# Substitutions in a minibinder against sigma-70

The target is RNA polymerase subunit sigma-70 from Alphaproteobacteria, or possibly one domain of it.

Target sequence: MGHDVRKELVALLPRMRRFAYSLTGSMEEAEEVLQSACEKALSRLDQFEPGTRLDSWMFQIIRSVRIDRVRYSIRRPASSDPDIAETATFDARTHEQLEARMDLDIIRDEINKLPEEQRAVLALVTIDGMSYQQAADTLGVPIGTIMSRLARARRKLAEAINMPRSGQRGRPSETERTS

Starting 65-residue minibinder: MDIDEFEKKNKELQKDFKKNPKKTLKALKKLIKEYREEHGDDIVALFAGIDYLILKLIYGEEVKQ

In silico complex, binder last:
């Protein structure tokens, strides 16, 4: 009876883990959220409606767990430390490789700063690949809300990429001012 | 290519994304470059570029292992 659901849950683990990571910004926290969500799902299996999408149901539970953890934890926004001490060892990298890594670091940091509702939509649509309607059904909001939240998230990320690079429009020539 | 054609091709690529993320990332990068060469950096190109970076960040690390 519960065998097929458990098999489906195991098949969903990579997607669920990725979604939890997208929401938390920390692999350690993502695993804790994922574990809590799985425990809640197993305790509520009789509430899962056969014929509906198990992935949507699990994403709802994961998001709820994350929101509850944030509400009961009065702490600074996480984005604390990307544990990447070994990524700094490179001796022969080109400027192109360094520039590409800077863009990815900027994107990571800005995703961690997004409001929760924008982050959730980004994680469902851009990262997991849900349609706008599937994301709307999962989050319980109108499809237009999905579209507007996604646009705001993309705009914030685009601005962050452009601002750090663009300091070249500096000052007018100083030669006119020396007199 | 116009905006409707770009969006259709982008959707088709994303359907297959989970099957082969590395190949799909390459195809998406090429599609965006082709669009930009004709239309420049309009809002469509900008948003597609942002999505590409997000997908590379999330799925690219899985491939590099």
């Amino acid at each position: 009876m519960g065998h097929d659901v458990r098999k489906e849950l195991v098949a969903l683990l990579p997607r669920m883990r990725r979604f939890a990571y997208s929401l938390t910004g920390s692999m350690e926290e993502a695993e804790e959220v994922l574990q809590s969500a799985c425990e809640k799902a197993l305790s509520r299996l009789d509430q899962f409606e056969p014929g509906t999408r198990l992935d949507s149901w699990m994403f709802q539970i994961i998001r709820s767990v994350r929101i509850d953890r944030v509400r009961y934890s009065i702490r600074r926004p996480a984005s604390s430390d990307p544990d990447i001490a070994e990524t700094a060892t490179f001796d022969a990298r080109t400027h192109e490789q360094l520039e590409a890594r800077m863009d990815l670091d900027i994107i990571r940091d800005e995703i961690n700063k997004l409001p929760e509702e924008q982050r959730a939509v980004l994680a469902l649509v851009t990262i997991d690949g849900m349609s706008y309607q599937q994301a709307a059904d999962t989050l319980g909001v109108p499809i237009g809300t999905i579209m507007s939240r996604l646009a705001r998230a993309r705009r914030k990320l685009a601005e962050a990429i452009n601002m750090p690079r663009s300091g070249q429009r500096g000052r007018p020539s100083e030669t006119e001012r020396t007199s | 290519m116009d905006i409707d054609e770009f969006e259709k091709k982008n959707k088709e690529l994303q359907k297959d994304f989970k099957k082969n993320p590395k190949k799909t990332l390459k195809a998406l990068k090429k599609l965006i470059k082709e669009y930009r060469e004709e239309h420049g950096d309009d809002i469509v190109a900008l948003f597609a570029g942002i999505d590409y970076l997000i997908l590379k960040l999330i799925y690219g690390e899985e491939v590099k292992q």

The site is mostly helical. It combines nonpolar target residues, including L104, I107, I111, I127 and L157, with T126 and the arginines R15, R18, R108, R154 and R155. The starting binder meets it mainly through helix 3.

All structures and binding effects here are computed, not measured. Each mutant is built on and compared with the baseline, the best design so far, and all substitutions are in the binder.

## 1. F47L

F47L, in helix 3, is disfavored by the calculation. The phenylalanine rests against target A151 and R154, while the mutant cannot be placed reliably. A flat ring may cover the arginine better than a branched leucine does.

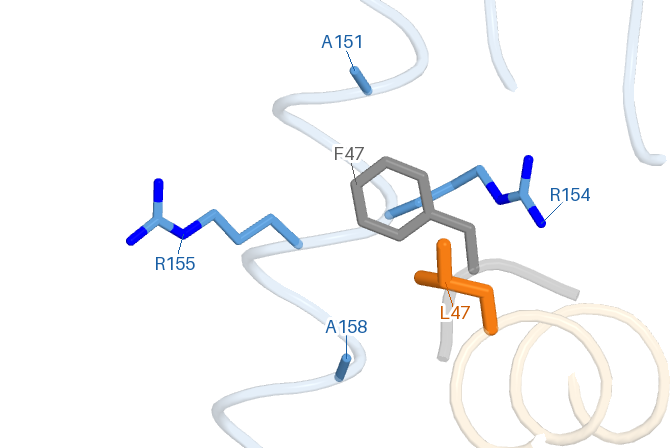
F47L beside target A151, R154, R155 and A158, with the old side chain gray, the new one orange and target residues blue. These views use one predicted model apiece and draw its polar contacts as dashes; the discussion ignores those that don't recur across predictions.

## 2. L55V

With L55V in helix 3, predicted affinity falls sharply. L55 lies against target T126, and no dependable binding arrangement emerges for the mutant. Valine's shorter reach or its lower helix propensity could be responsible.

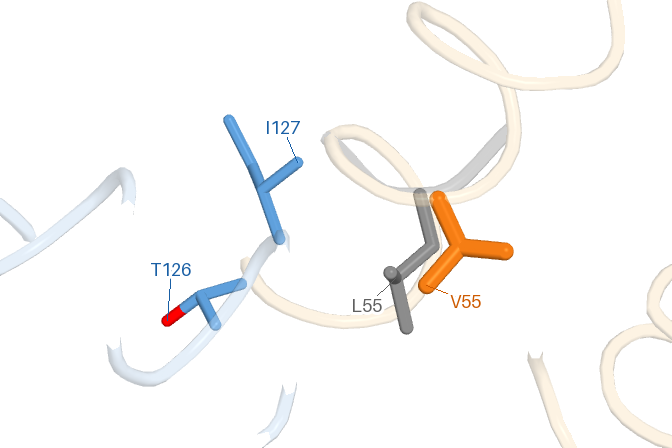
L55V overlaid on the baseline pose, near target T126 and I127.

## 3. L53P and E62D

The helix 3 pair L53P and E62D ranks far lower. L53 contacts target L104 and I107, E62 has no regular partner, and the mutant's placement is uncertain. Proline is the likelier culprit because it interrupts a helix's backbone hydrogen bonds, though neither substitution is tested alone.

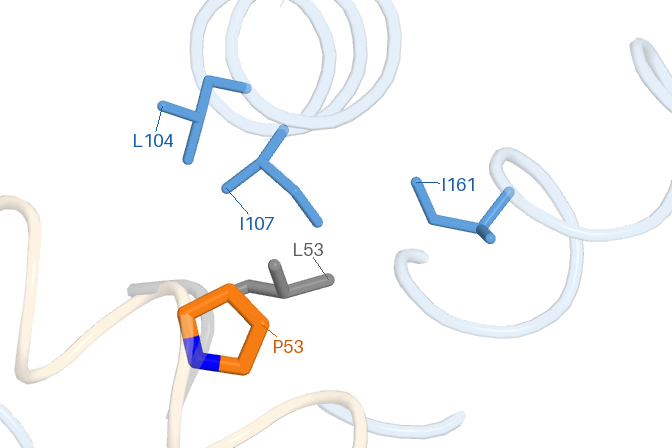
L53P overlaid on the baseline pose, near target L104, I107 and I161.

## 4. K11Q and Q14N

K11Q and Q14N, in helix 1, strengthen the modelled interaction, and both enter the baseline. Position 11 has no steady contact before or after, while N14 grazes target V125 where Q14 had no partner. The binder also shifts, bringing its K18 against target R15. The gain may reflect this repositioning, since the local contacts explain little.

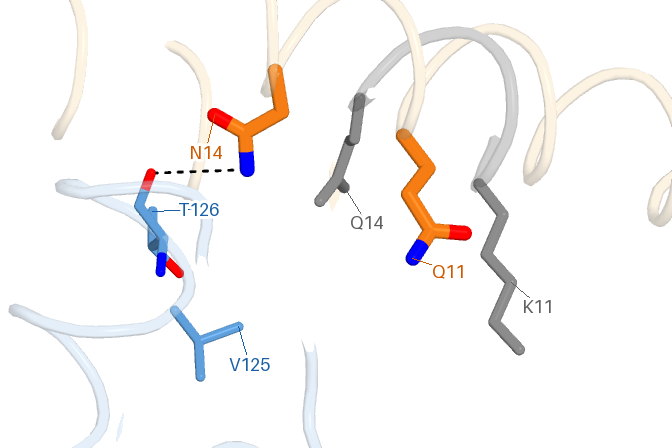
Q14N and K11Q with target V125 and T126.

## 5. D41G and K64E

Combining D41G in a loop with K64E in helix 3 lowers predicted affinity. Neither position engages the target steadily in either design, so the contacts leave the loss unexplained.

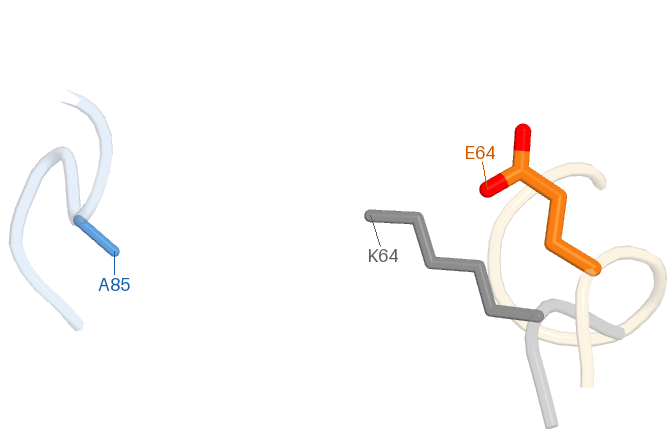
K64E with target A85.

## 6. D41E and F47H

The mutant carrying D41E and F47H is expected to be a weaker binder. Loop position 41 still has no partner. F47 spans target A151, R154 and R155 in this baseline, but histidine keeps only R154, suggesting that a smaller, more polar ring covers the patch poorly.

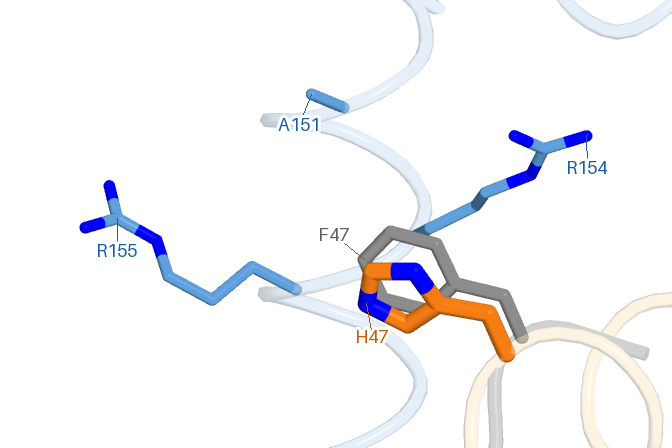
F47H beside target A151, R154 and R155.

## 7. D4K, I43E and I54V

Together, D4K in helix 1 and I43E and I54V in helix 3 rank higher, and all are carried forward. Position 4 has no lasting contact either way. E43 forms a salt bridge with target R155, where isoleucine had no partner. V54 retains target I111, L122, T126 and I127 but gives up L157, and binder L57 gains target I107. The charge pair is a plausible source of the gain, but it is not isolated.

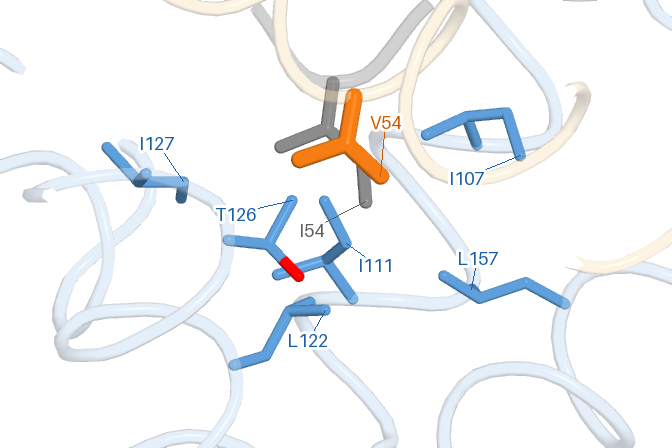
I54V among target I107, I111, L122, T126, I127 and L157.

## 8. K29H and E43W

K29H with E43W makes the modelled interaction much weaker. Position 29, in helix 2, lacks a steady partner in both designs. Tryptophan at 43 removes the salt bridge to target R155 and supplies no replacement, which supports a role for negative charge there.

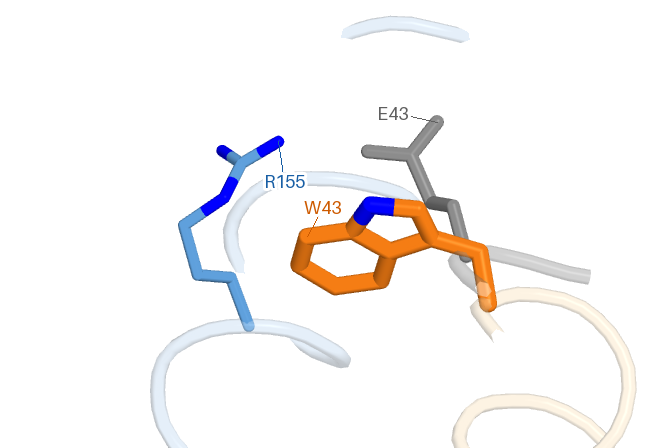
E43W near target R155.

## 9. E43Q and I50E

E43Q plus I50E is strongly disfavored by the calculation, and the mutant has no reliable placement. In the baseline, E43 pairs with target R155, and I50 sits against target R154, L157 and A158. Glutamine removes a matching charge, while glutamate at 50 would push a carboxylate into a largely nonpolar patch. Either could contribute.

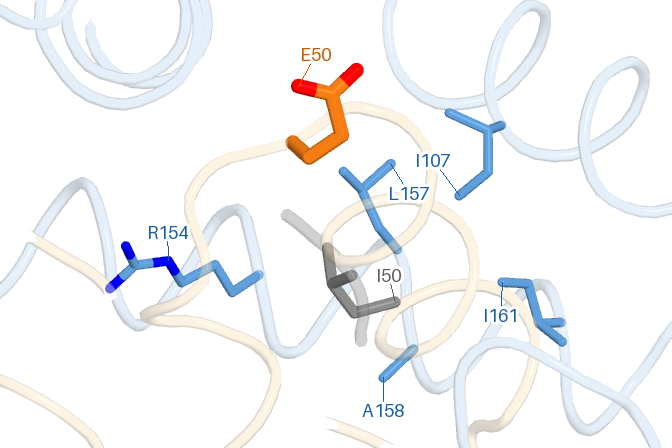
I50E overlaid on the baseline pose, among target I107, R154, L157, A158 and I161.

## 10. F47L

Made on the current baseline, F47L ranks far lower. Leucine keeps target R154 but loses A151. Binder I50 also parts from target R154 and binder V54 from target L122, and binder D51 loses its hydrogen bond to target T126. The phenyl ring appears to help seat this whole stretch of helix 3.

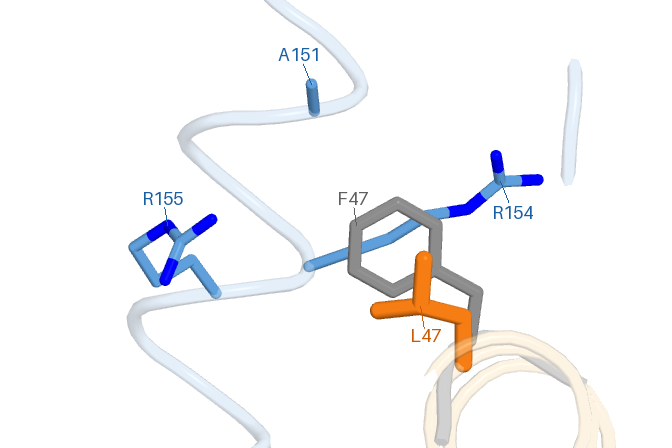
F47L beside target A151, R154 and R155.

## 11. R36L and E61S

R36L in helix 2 and E61S in helix 3 bring a large fall in predicted affinity. Position 36 has no regular partner either way. E61 brushes target Y21 and R108, whereas serine settles against Y21 alone. The binder shifts: its K18 and Y59 lose hydrogen bonds to the backbone of target D128 and I127, respectively, and Y59 leaves target R18. Removing an acid near R108 may contribute, although an indirect effect of R36L is possible.

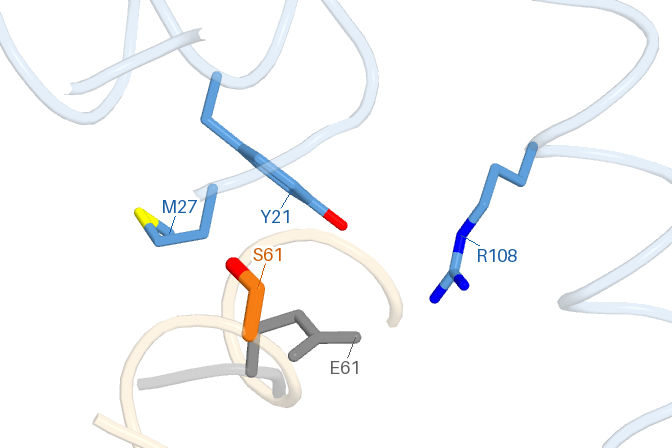
E61S with target Y21, M27 and R108.

## 12. G60L

G60L, in helix 3, is favored by the calculation and joins the baseline. Leucine only skims target L104, where glycine had no steady contact. Binder F17 and Q65 gain target R18 and M27, respectively, while binder V54, L55 and Y59 lose their packing against target L122, T126 and R18. With so little direct contact, the benefit may come from replacing a flexible glycine with a good helix former.

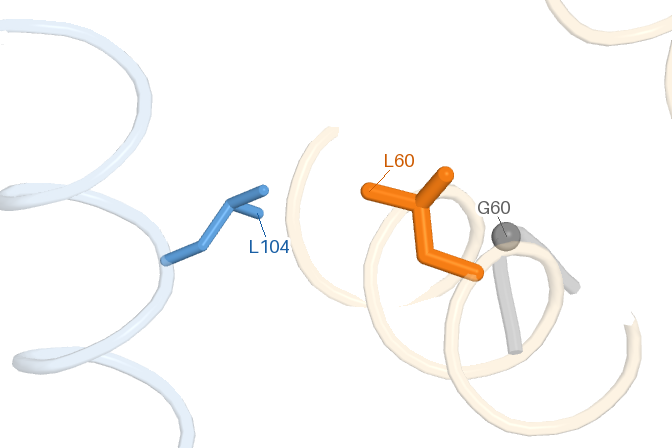
G60L near target L104.

## 13. F17L and L55A

With F17L in helix 1 and L55A in helix 3, the design is expected to be a much weaker binder. Position 17 loses target R18, and position 55 loses its light contact with target T126 and I127. The binder moves, and its Q65 leaves target M27. A new salt bridge from binder K29 to target E96 and packing of binder L46 against target M163 evidently do not compensate.

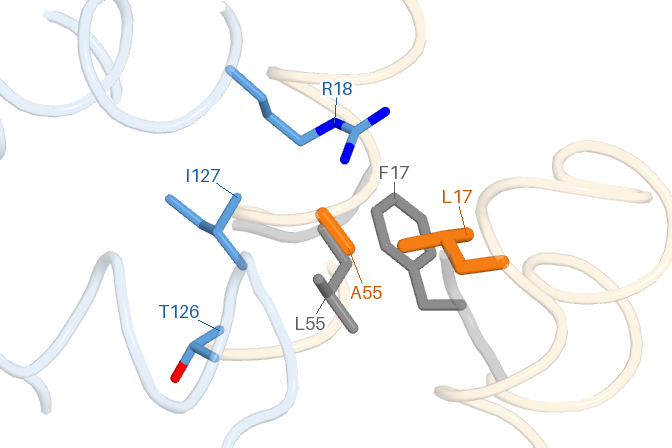
F17L and L55A with target R18, T126 and I127.

## 14. F17E and D51T

After F17E and D51T, the modelled interaction gets far weaker. E17 does not hold target R18. In helix 3, T51 loses the aspartate's hydrogen bond and packing with target T126 and its salt bridge to target R154. The binder shifts, separating its F47, I50 and Q65 from target R155, R154 and M27, respectively. Loss of the D51 network is a likely cause, though F17E may share the blame.

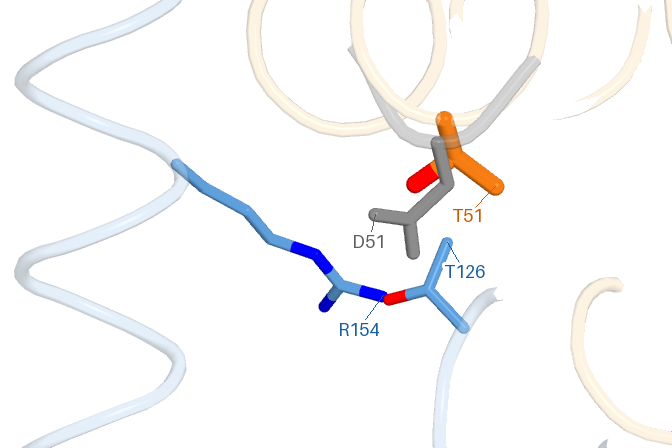
D51T beside target T126 and R154.

## 15. D16L

D16L, in helix 1, leaves predicted affinity about unchanged and is not kept. Neither side chain meets the target steadily, consistent with a position outside the interface.

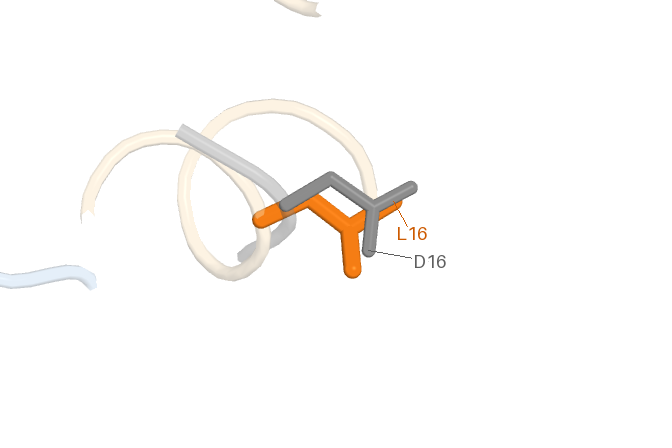
D16L, with no target residue close enough to draw.

## 16. E37K and L55K

E37K in helix 2 with L55K in helix 3 raises predicted affinity, and both are kept. Position 37 has no partner in either form. Where L55 only grazed target T126 and I127, K55 hydrogen-bonds to the T126 backbone. Binder N14 gains a hydrogen bond to the backbone of target V125, while binder F17 leaves target R18. Lysine may suit position 55 by combining a polar tip with the reach that valine and alanine lack, but its effect is not separated from that of E37K.

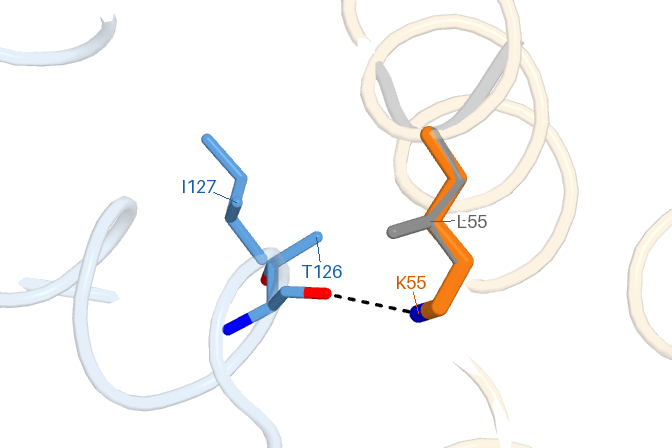
L55K beside target T126 and I127.

## The final design

Mutant 16 is the best overall and ranks far above the start. It carries D4K, K11Q, Q14N, E37K, I43E, I54V, L55K and G60L, and its interface is predicted with confidence.

Final sequence: MDIKEFEKKNQELNKDFKKNPKKTLKALKKLIKEYRKEHGDDEVALFAGIDYLVKKLIYLEEVKQ

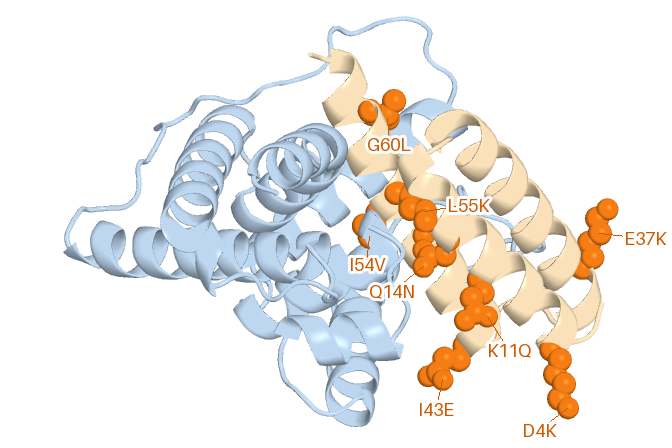
The final complex, with the target pale blue, the binder pale orange and side chains that differ from the start as orange spheres.

## What this target wants

The predictions favor an unbroken helix 3 with a nonpolar face made of binder L46, F47, I50, L53, V54, L57 and I58. Phenylalanine at 47 has the most direct support, and leucine is preferred to glycine at 60.

Around that face, the favored design matches acids to target arginines: binder E43 to R155, D51 to R154, E61 to R108 and E62 to R18. Binder N14, K55 and K18 hydrogen-bond to the target backbone at V125, T126 and D128, respectively.

The calculations argue against leucine at 47 and valine at 55. With less certainty, because the substitutions come in pairs, they also disfavor histidine at 47, glutamate at 50, proline at 53, alanine at 55 and removal of the acids at 43, 51 and 61.